Edits to an antibody Fv modelled against a DUF4351 domain-containing protein

The target is a DUF4351 domain-containing protein from Oscillatoriales, possibly a single domain of it.

Target sequence: MELSPLYLERLENATQQGIQQGQRLMVEGMLQAKFGEVDAELSAIIDPLLLIPPLDMSRLIYQLSREELLARVRNPN

Starting Fv, numbered sequentially along each chain: VH: EVQLQQSGAELVKPGASVKLSCTASGFNVRSNFVHWVKQRPEKGLEWIGRIIAGNGGAKYDPKFQDKATITADTSSNTAYLQLSSLTSEDTAVYYCAGERYLNLHYWGQGTTLTVSS VL: DIQMTQSPASLSASVGETVTITCRASGNIYKALAWYQQKQGKSPQLLVYNANNLADGVPSRFSGSGSGTQYSLKINSLQPEDFGSYYCQHYDFYPYTFGGGTKLEIK

Folding the sequences together gives this model.
Amino acid sequence: MELSPLYLERLENATQQGIQQGQRLMVEGMLQAKFGEVDAELSAIIDPLLLIPPLDMSRLIYQLSREELLARVRNPN
Amino acid sequence: EVQLQQSGAELVKPGASVKLSCTASGFNVRSNFVHWVKQRPEKGLEWIGRIIAGNGGAKYDPKFQDKATITADTSSNTAYLQLSSLTSEDTAVYYCAGERYLNLHYWGQGTTLTVSS
Amino acid sequence: DIQMTQSPASLSASVGETVTITCRASGNIYKALAWYQQKQGKSPQLLVYNANNLADGVPSRFSGSGSGTQYSLKINSLQPEDFGSYYCQHYDFYPYTFGGGTKLEIK
Repeated sequence: MELSPLYLERLENATQQGIQQGQRLMVEGMLQAKFGEVDAELSAIIDPLLLIPPLDMSRLIYQLSREELLARVRNPN
Repeated sequence: EVQLQQSGAELVKPGASVKLSCTASGFNVRSNFVHWVKQRPEKGLEWIGRIIAGNGGAKYDPKFQDKATITADTSSNTAYLQLSSLTSEDTAVYYCAGERYLNLHYWGQGTTLTVSS
Repeated sequence: DIQMTQSPASLSASVGETVTITCRASGNIYKALAWYQQKQGKSPQLLVYNANNLADGVPSRFSGSGSGTQYSLKINSLQPEDFGSYYCQHYDFYPYTFGGGTKLEIK
């Protein structure tokens, strides 16, 4: 049985890209559902939000006002 | 390492007001919530409210909305709890706590407030 | 508002025993549940968050479990330093509320 190491690596990469794309679409959907339009300020925090563990990220989006969320995520230092 | 340093013990008379402080290091109050918690021996822990100084407001448990005022000063990296119209029911230890995704991850050492005539 | 009912209020146990403390929420809190330990004269310390995640530096003999309205903290093989008070707290929606506490005493 010969399975190419390169093929297995390519399959894993495509799977991870799909997961990342799905997570991004979910975050965009959550922001739109809660705040309506995803404007430039909200769009700018999507990548920072994706670095937070999904359950914790979901709780922040669910509970925080727009201004609280921007303050909490946009400048985390 | 995150540290929350609280102001010292207070002995005050009924009817007065007091302002307790919580100075953070390793943790920026502009972008991190600070919570306040009250502890009386027989009543356990009670959540008072929270604040994030970077354009977020304070939020309170309704039980404390007319008693407590939570503020923060980003230049000194300090959160404050002001308690008004003090009564013996306000005698307690008050903690500030820093959150990590809404749980109370970092705790100050507590400030003992005694309200006595 | 969500009310947290914690039991037992006090518990006596010996070193080496396994104990379980429970916490019931009056409504679904979706695993937004933390456990804190408070030793006499000290500040509370986070043990568990999101119902079953150990905080950094917490020994593996501690574990949290549960979902919906029912949650538990289990302490395997009790050590002398584990005696003190334990509190659950939900943070699903404000106001955040604590359980009444459990005092764990050495038998």

All structures and outcomes are computed rather than measured, with each effect obtained by comparing how predicted interfaces score.

Trial 1. Heavy-chain Phe33Met/Asn55Tyr is inferior to the starting design by the score. In CDR-H1, Phe33 packs against target Leu64, Glu68 and Arg72, whereas methionine retains only Leu64. In CDR-H2, Asn55 grazes target Glu67, while tyrosine rests on Glu67 and Glu68. Heavy-chain Ser31 and Glu99 gain contact with Arg72, but heavy-chain Ile52 loses it, and heavy-chain Tyr101 leaves target Leu60. Losing the broad phenyl ring may be costly, although the edits cannot be separated.

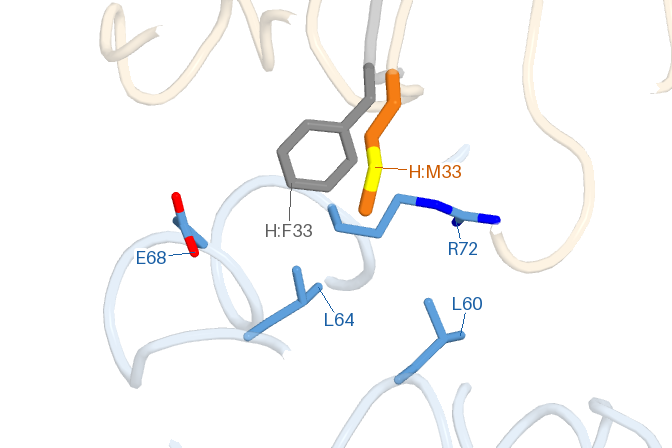
Heavy-chain Phe33Met beside target Leu64, Glu68 and Arg72, with the old side chain gray, the new one orange and target residues blue. Here and below, any dashes link polar atoms that lie close in one sampled model; some don't hold up in repeat predictions, and the text doesn't count them.

Trial 2. With heavy-chain Tyr101His/light-chain Tyr30Gln, the modelled interface deteriorates sharply. Tyr101, in CDR-H3, lies against target Ile52, Pro53, Asp56 and Leu60, while Tyr30, in CDR-L1, hydrogen-bonds through its backbone to target Arg59. The variant cannot be placed with confidence. A smaller, more polar histidine may cover that largely hydrophobic patch poorly, but either edit could be responsible.

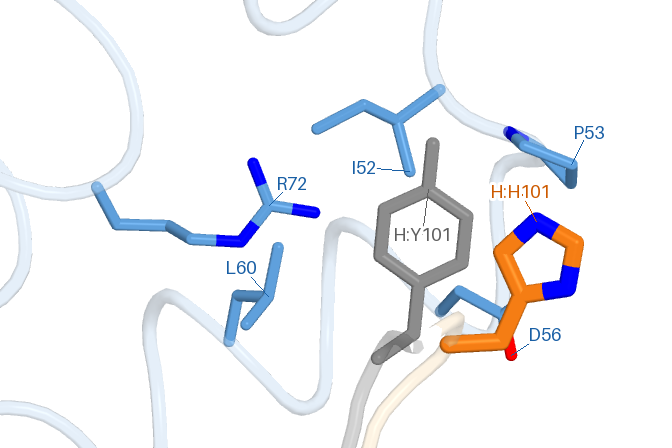
Heavy-chain Tyr101His with target Ile52, Pro53, Asp56 and Leu60.

Trial 3. Heavy-chain Ser31Gly is predicted to bind much more weakly. This CDR-H1 serine hydrogen-bonds to the backbone of target Asn75 and Pro76 and leans on the proline. With glycine, no reliable pose emerges, plausibly because the anchoring hydroxyl is gone and the loop is more flexible.

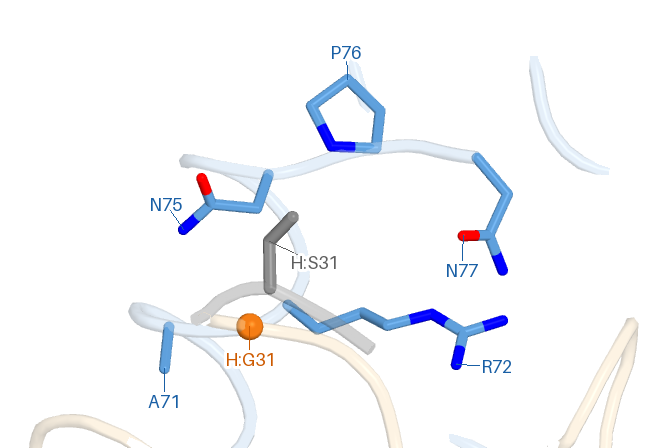
Heavy-chain Ser31Gly near target Asn75, Pro76 and Asn77.

Trial 4. Light-chain Asp92Pro is far inferior by the score. The backbone of Asp92, in CDR-L3, forms a hydrogen bond with target Gln63. Proline restricts backbone geometry and lacks an amide hydrogen, so it may disturb this bond or the surrounding loop, though the variant's pose is too uncertain to tell.

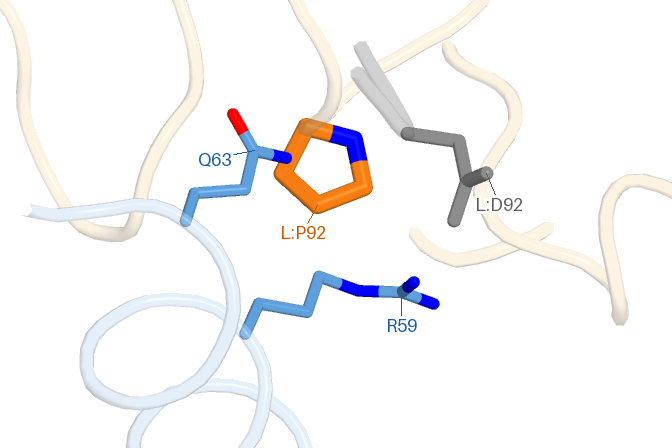
Light-chain Asp92Pro, laid onto the earlier design's pose, with target Arg59 and Gln63.

Trial 5. The modelled interface deteriorates greatly under light-chain Tyr91Arg. This neighbouring CDR-L3 residue also binds target Gln63 through its backbone, and the arginine variant has no dependable pose. Arginine could in principle keep that bond, so the likelier problem is a positive charge replacing an aromatic ring near target Arg59.

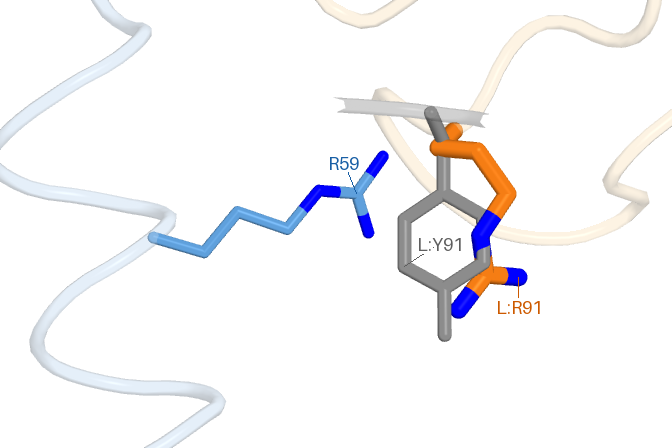
Light-chain Tyr91Arg beside target Arg59.

Trial 6. Heavy-chain Tyr101Phe, made alone, is predicted to bind more weakly. Phenylalanine keeps the ring that meets target Ile52, Pro53, Asp56 and Leu60, yet the complex is no longer confidently modelled. The hydroxyl therefore seems to matter, perhaps by suiting the polar edge of the patch, although the tyrosine's contacts include no hydrogen bond to explain this.

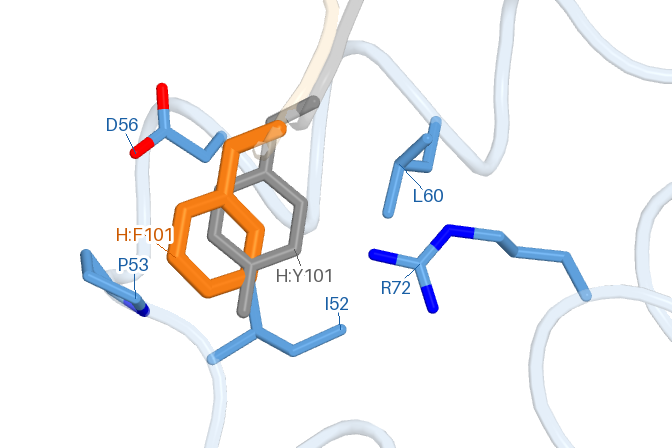
Heavy-chain Tyr101Phe among target Ile52, Pro53, Asp56 and Leu60.

Trial 7. Light-chain Ala32Glu proves markedly inferior by the score. Ala32, in CDR-L1, sits against target Arg59. Glutamate offers a complementary charge, but the variant finds no trustworthy placement. The space beside the arginine probably accommodates a methyl group more readily than a longer side chain whose carboxylate needs solvation.

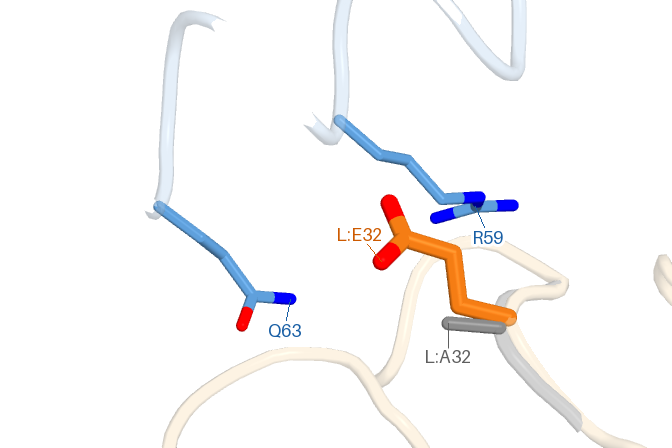
Light-chain Ala32Glu, overlaid on the earlier design's pose, with target Arg59 and Gln63.

Trial 8. With heavy-chain Ser31Asn, the modelled interface improves. The serine's contacts with target Asn75 and Pro76 give way to a hydrogen bond from asparagine to the backbone of target Ala71. The longer amide reaches a helical residue, which may be a steadier anchor than the target's tail. This variant becomes the working design.

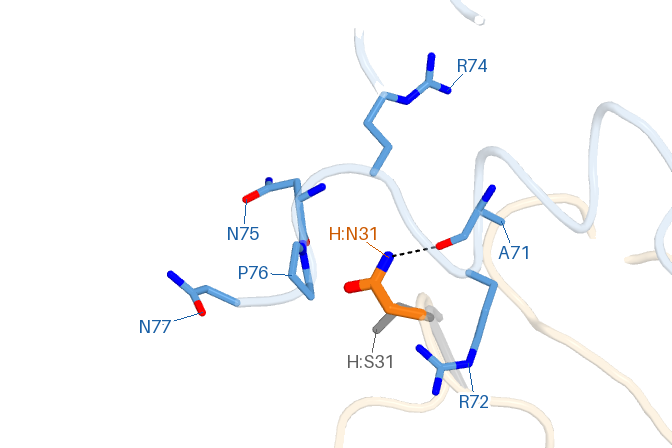
Heavy-chain Ser31Asn with target Ala71, Arg72, Asn75 and Pro76.

Trial 9. Light-chain Phe93Glu scores about level with the working design. The CDR-L3 phenylalanine packs against target Gln63, which glutamate only brushes, and a salt bridge between heavy-chain Lys59 and target Glu68 also disappears. Neither interaction appears decisive here, and Phe93 is retained.

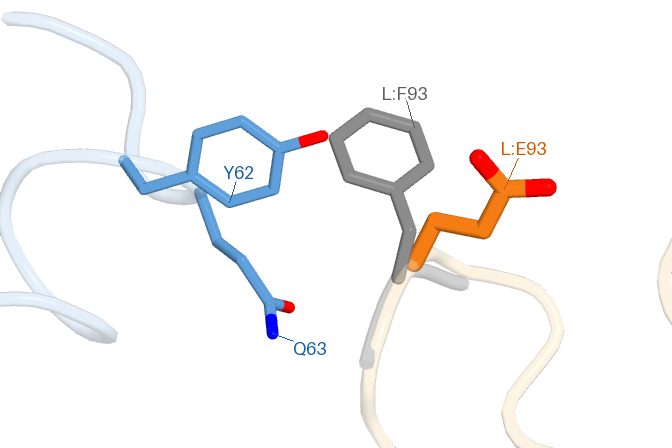
Light-chain Phe93Glu next to target Tyr62 and Gln63.

Trial 10. Heavy-chain Asn31Leu is expected to bind far more weakly than the working design. Leucine resembles asparagine in size but cannot make its side-chain hydrogen bond to the backbone of target Ala71, and no confident pose remains. Together with the serine and glycine results, this suggests that the position needs a polar group able to engage the target's backbone.

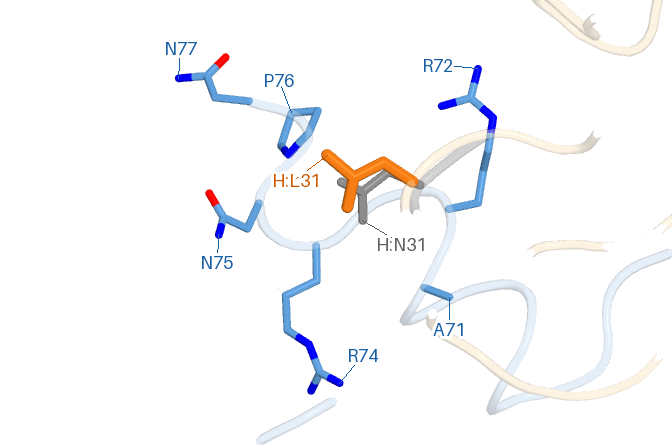
Heavy-chain Asn31Leu, superimposed on the earlier design's pose, near target Ala71, Arg72 and Asn75.

Trial 11. Light-chain Lys31Gly is superior by the score. Lysine and glycine at this CDR-L1 position both hydrogen-bond to target Arg59 through the backbone, and light-chain Tyr96 now also packs against target Gln63. Removing a positive charge near the arginine, or letting the loop settle differently, may explain the gain. The edit joins heavy-chain Ser31Asn in the working design.

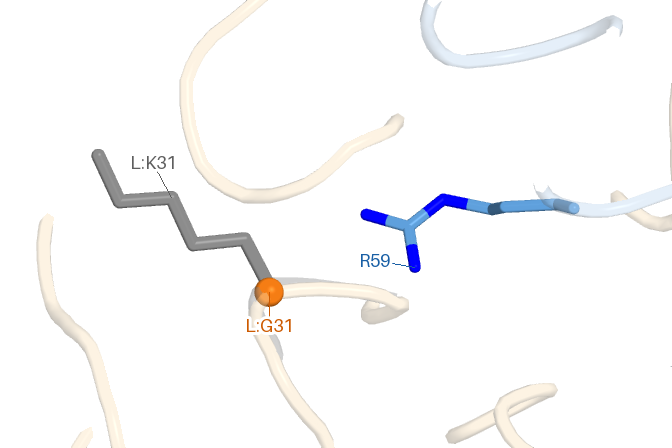
Light-chain Lys31Gly beside target Arg59.

Trial 12. Heavy-chain Gly57Ser leaves the modelled interface about as good as before. The CDR-H2 glycine makes only glancing contact with target Glu68, serine has no persistent partner, and heavy-chain Ile52 slips off Glu68. The position seems peripheral enough to tolerate a small side chain, and the edit is not carried forward.

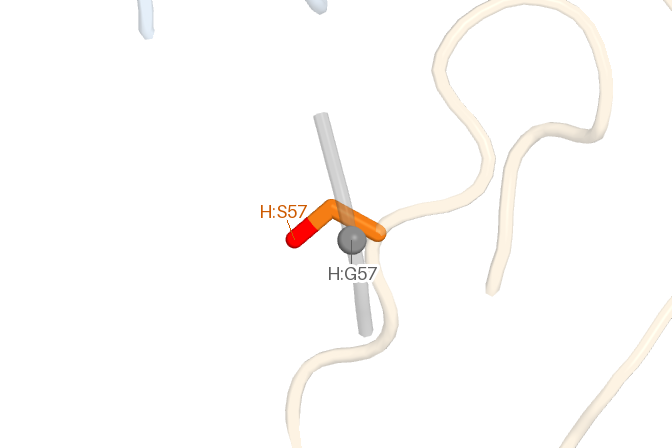
Heavy-chain Gly57Ser, with no target residue close enough to be drawn.

Trial 13. Heavy-chain Asn55Ala/Glu99Asp is predicted to bind more tightly. Asn55 has no stable target contact in the working design, whereas alanine packs against target Glu67 and Glu68. In CDR-H3, Glu99 skims target Leu60 and Arg72, and the shorter aspartate skims only Arg72. Heavy-chain Tyr101 and Leu102 lose their packing on target Pro53 and Arg59, respectively. Alanine may fit neatly against the helix, but tyrosine reaches the same glutamates in the inferior pair of trial 1, and neither edit is tested alone. Both enter the working design.

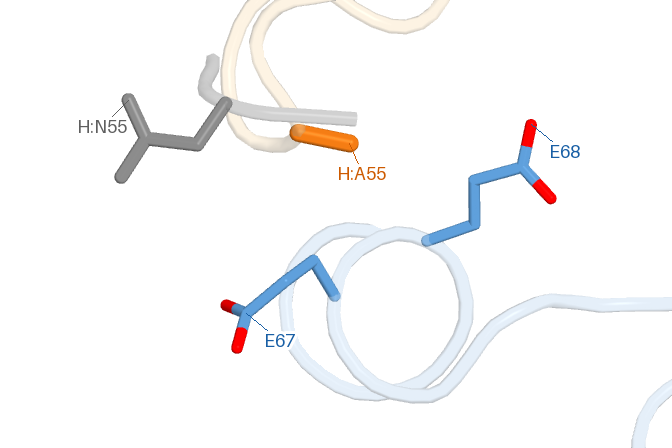
Heavy-chain Asn55Ala with target Glu67 and Glu68.

Trial 14. Predicted binding is essentially unchanged by heavy-chain Arg50Asn. The CDR-H2 arginine forms a salt bridge with target Glu68, while the shorter, neutral asparagine makes no lasting contact. Packing of heavy-chain Phe33 on target Arg72 and of light-chain Tyr96 on target Gln63 also lapses. The contacts do not explain why these losses cost so little. Arg50 stays.

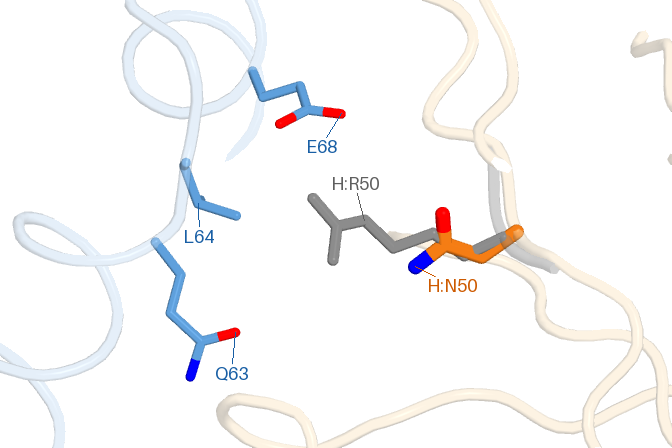
Heavy-chain Arg50Asn near target Gln63, Leu64 and Glu68.

Trial 15. Under heavy-chain Tyr101Asp, the modelled interface deteriorates. Tyrosine covers target Ile52, Asp56 and Leu60; aspartate instead forms a salt bridge with target Arg72 while approaching the like charge of Asp56. Heavy-chain Asn31 shifts from target Ala71 to the backbone of Asn75 and Pro76, and heavy-chain Arg30 meets Asn75. Heavy-chain Phe33 loses target Arg72, and light-chain Tyr91 loses target Arg59. The new contacts apparently cannot offset the lost packing and the repulsion, so Tyr101 remains.

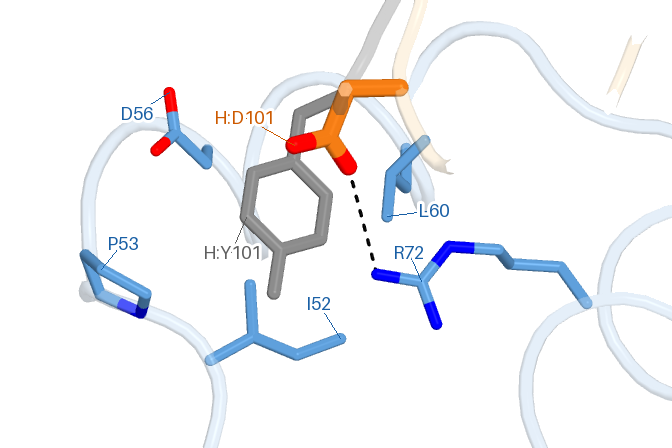
Heavy-chain Tyr101Asp with target Ile52, Asp56, Leu60 and Arg72.

The best design overall comes from trial 13 and carries heavy-chain Ser31Asn/Asn55Ala/Glu99Asp with light-chain Lys31Gly. It is far superior to the starting design by the score, and its interface is predicted with confidence.

Final sequence: VH: EVQLQQSGAELVKPGASVKLSCTASGFNVRNNFVHWVKQRPEKGLEWIGRIIAGAGGAKYDPKFQDKATITADTSSNTAYLQLSSLTSEDTAVYYCAGDRYLNLHYWGQGTTLTVSS VL: DIQMTQSPASLSASVGETVTITCRASGNIYGALAWYQQKQGKSPQLLVYNANNLADGVPSRFSGSGSGTQYSLKINSLQPEDFGSYYCQHYDFYPYTFGGGTKLEIK

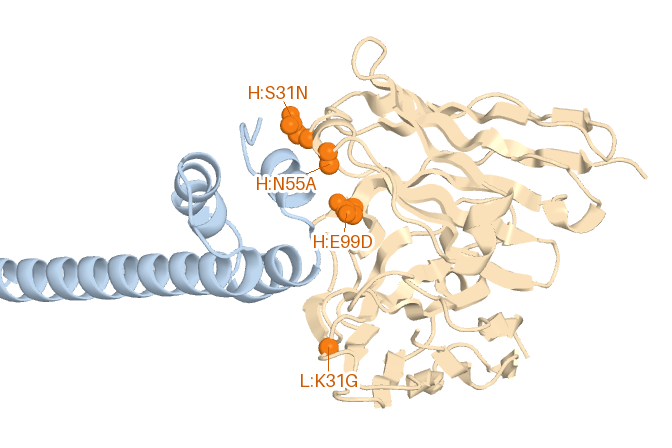
The whole final complex, with the target pale blue, the binder pale orange and side chains that differ from the start shown as orange spheres.

The predictions favor a binder that holds target Arg59 and Gln63 largely through backbone hydrogen bonds, from light-chain positions 30 and 31 and positions 91 and 92, respectively. Light-chain Asn50 adds hydrogen bonds to target Asp56 and Arg59, and light-chain Tyr96 bonds to Gln63. Near Arg59, the preferred light-chain residues are small and uncharged at 31 and 32 and aromatic at 91. Glutamate at 32, arginine at 91 and proline at 92 are strongly disfavored.

On the heavy chain, the models prefer tyrosine at 101 over target Ile52, Asp56 and Leu60, with neither phenylalanine nor aspartate an adequate substitute. Heavy-chain position 31 calls for a polar side chain that bonds to the target's backbone, preferably asparagine reaching Ala71, and glycine and leucine are to be avoided. Heavy-chain Phe33, Ile52 and Ala55 supply packing along the target surface from Leu64 to Arg72, although support for Phe33 and Ala55, as for heavy-chain Asp99, comes only from paired edits. Heavy-chain positions 50 and 57 and light-chain position 93 tolerate the substitutions tried. Throughout, close fit and backbone hydrogen bonding appear to count for more in the predictions than individual salt bridges.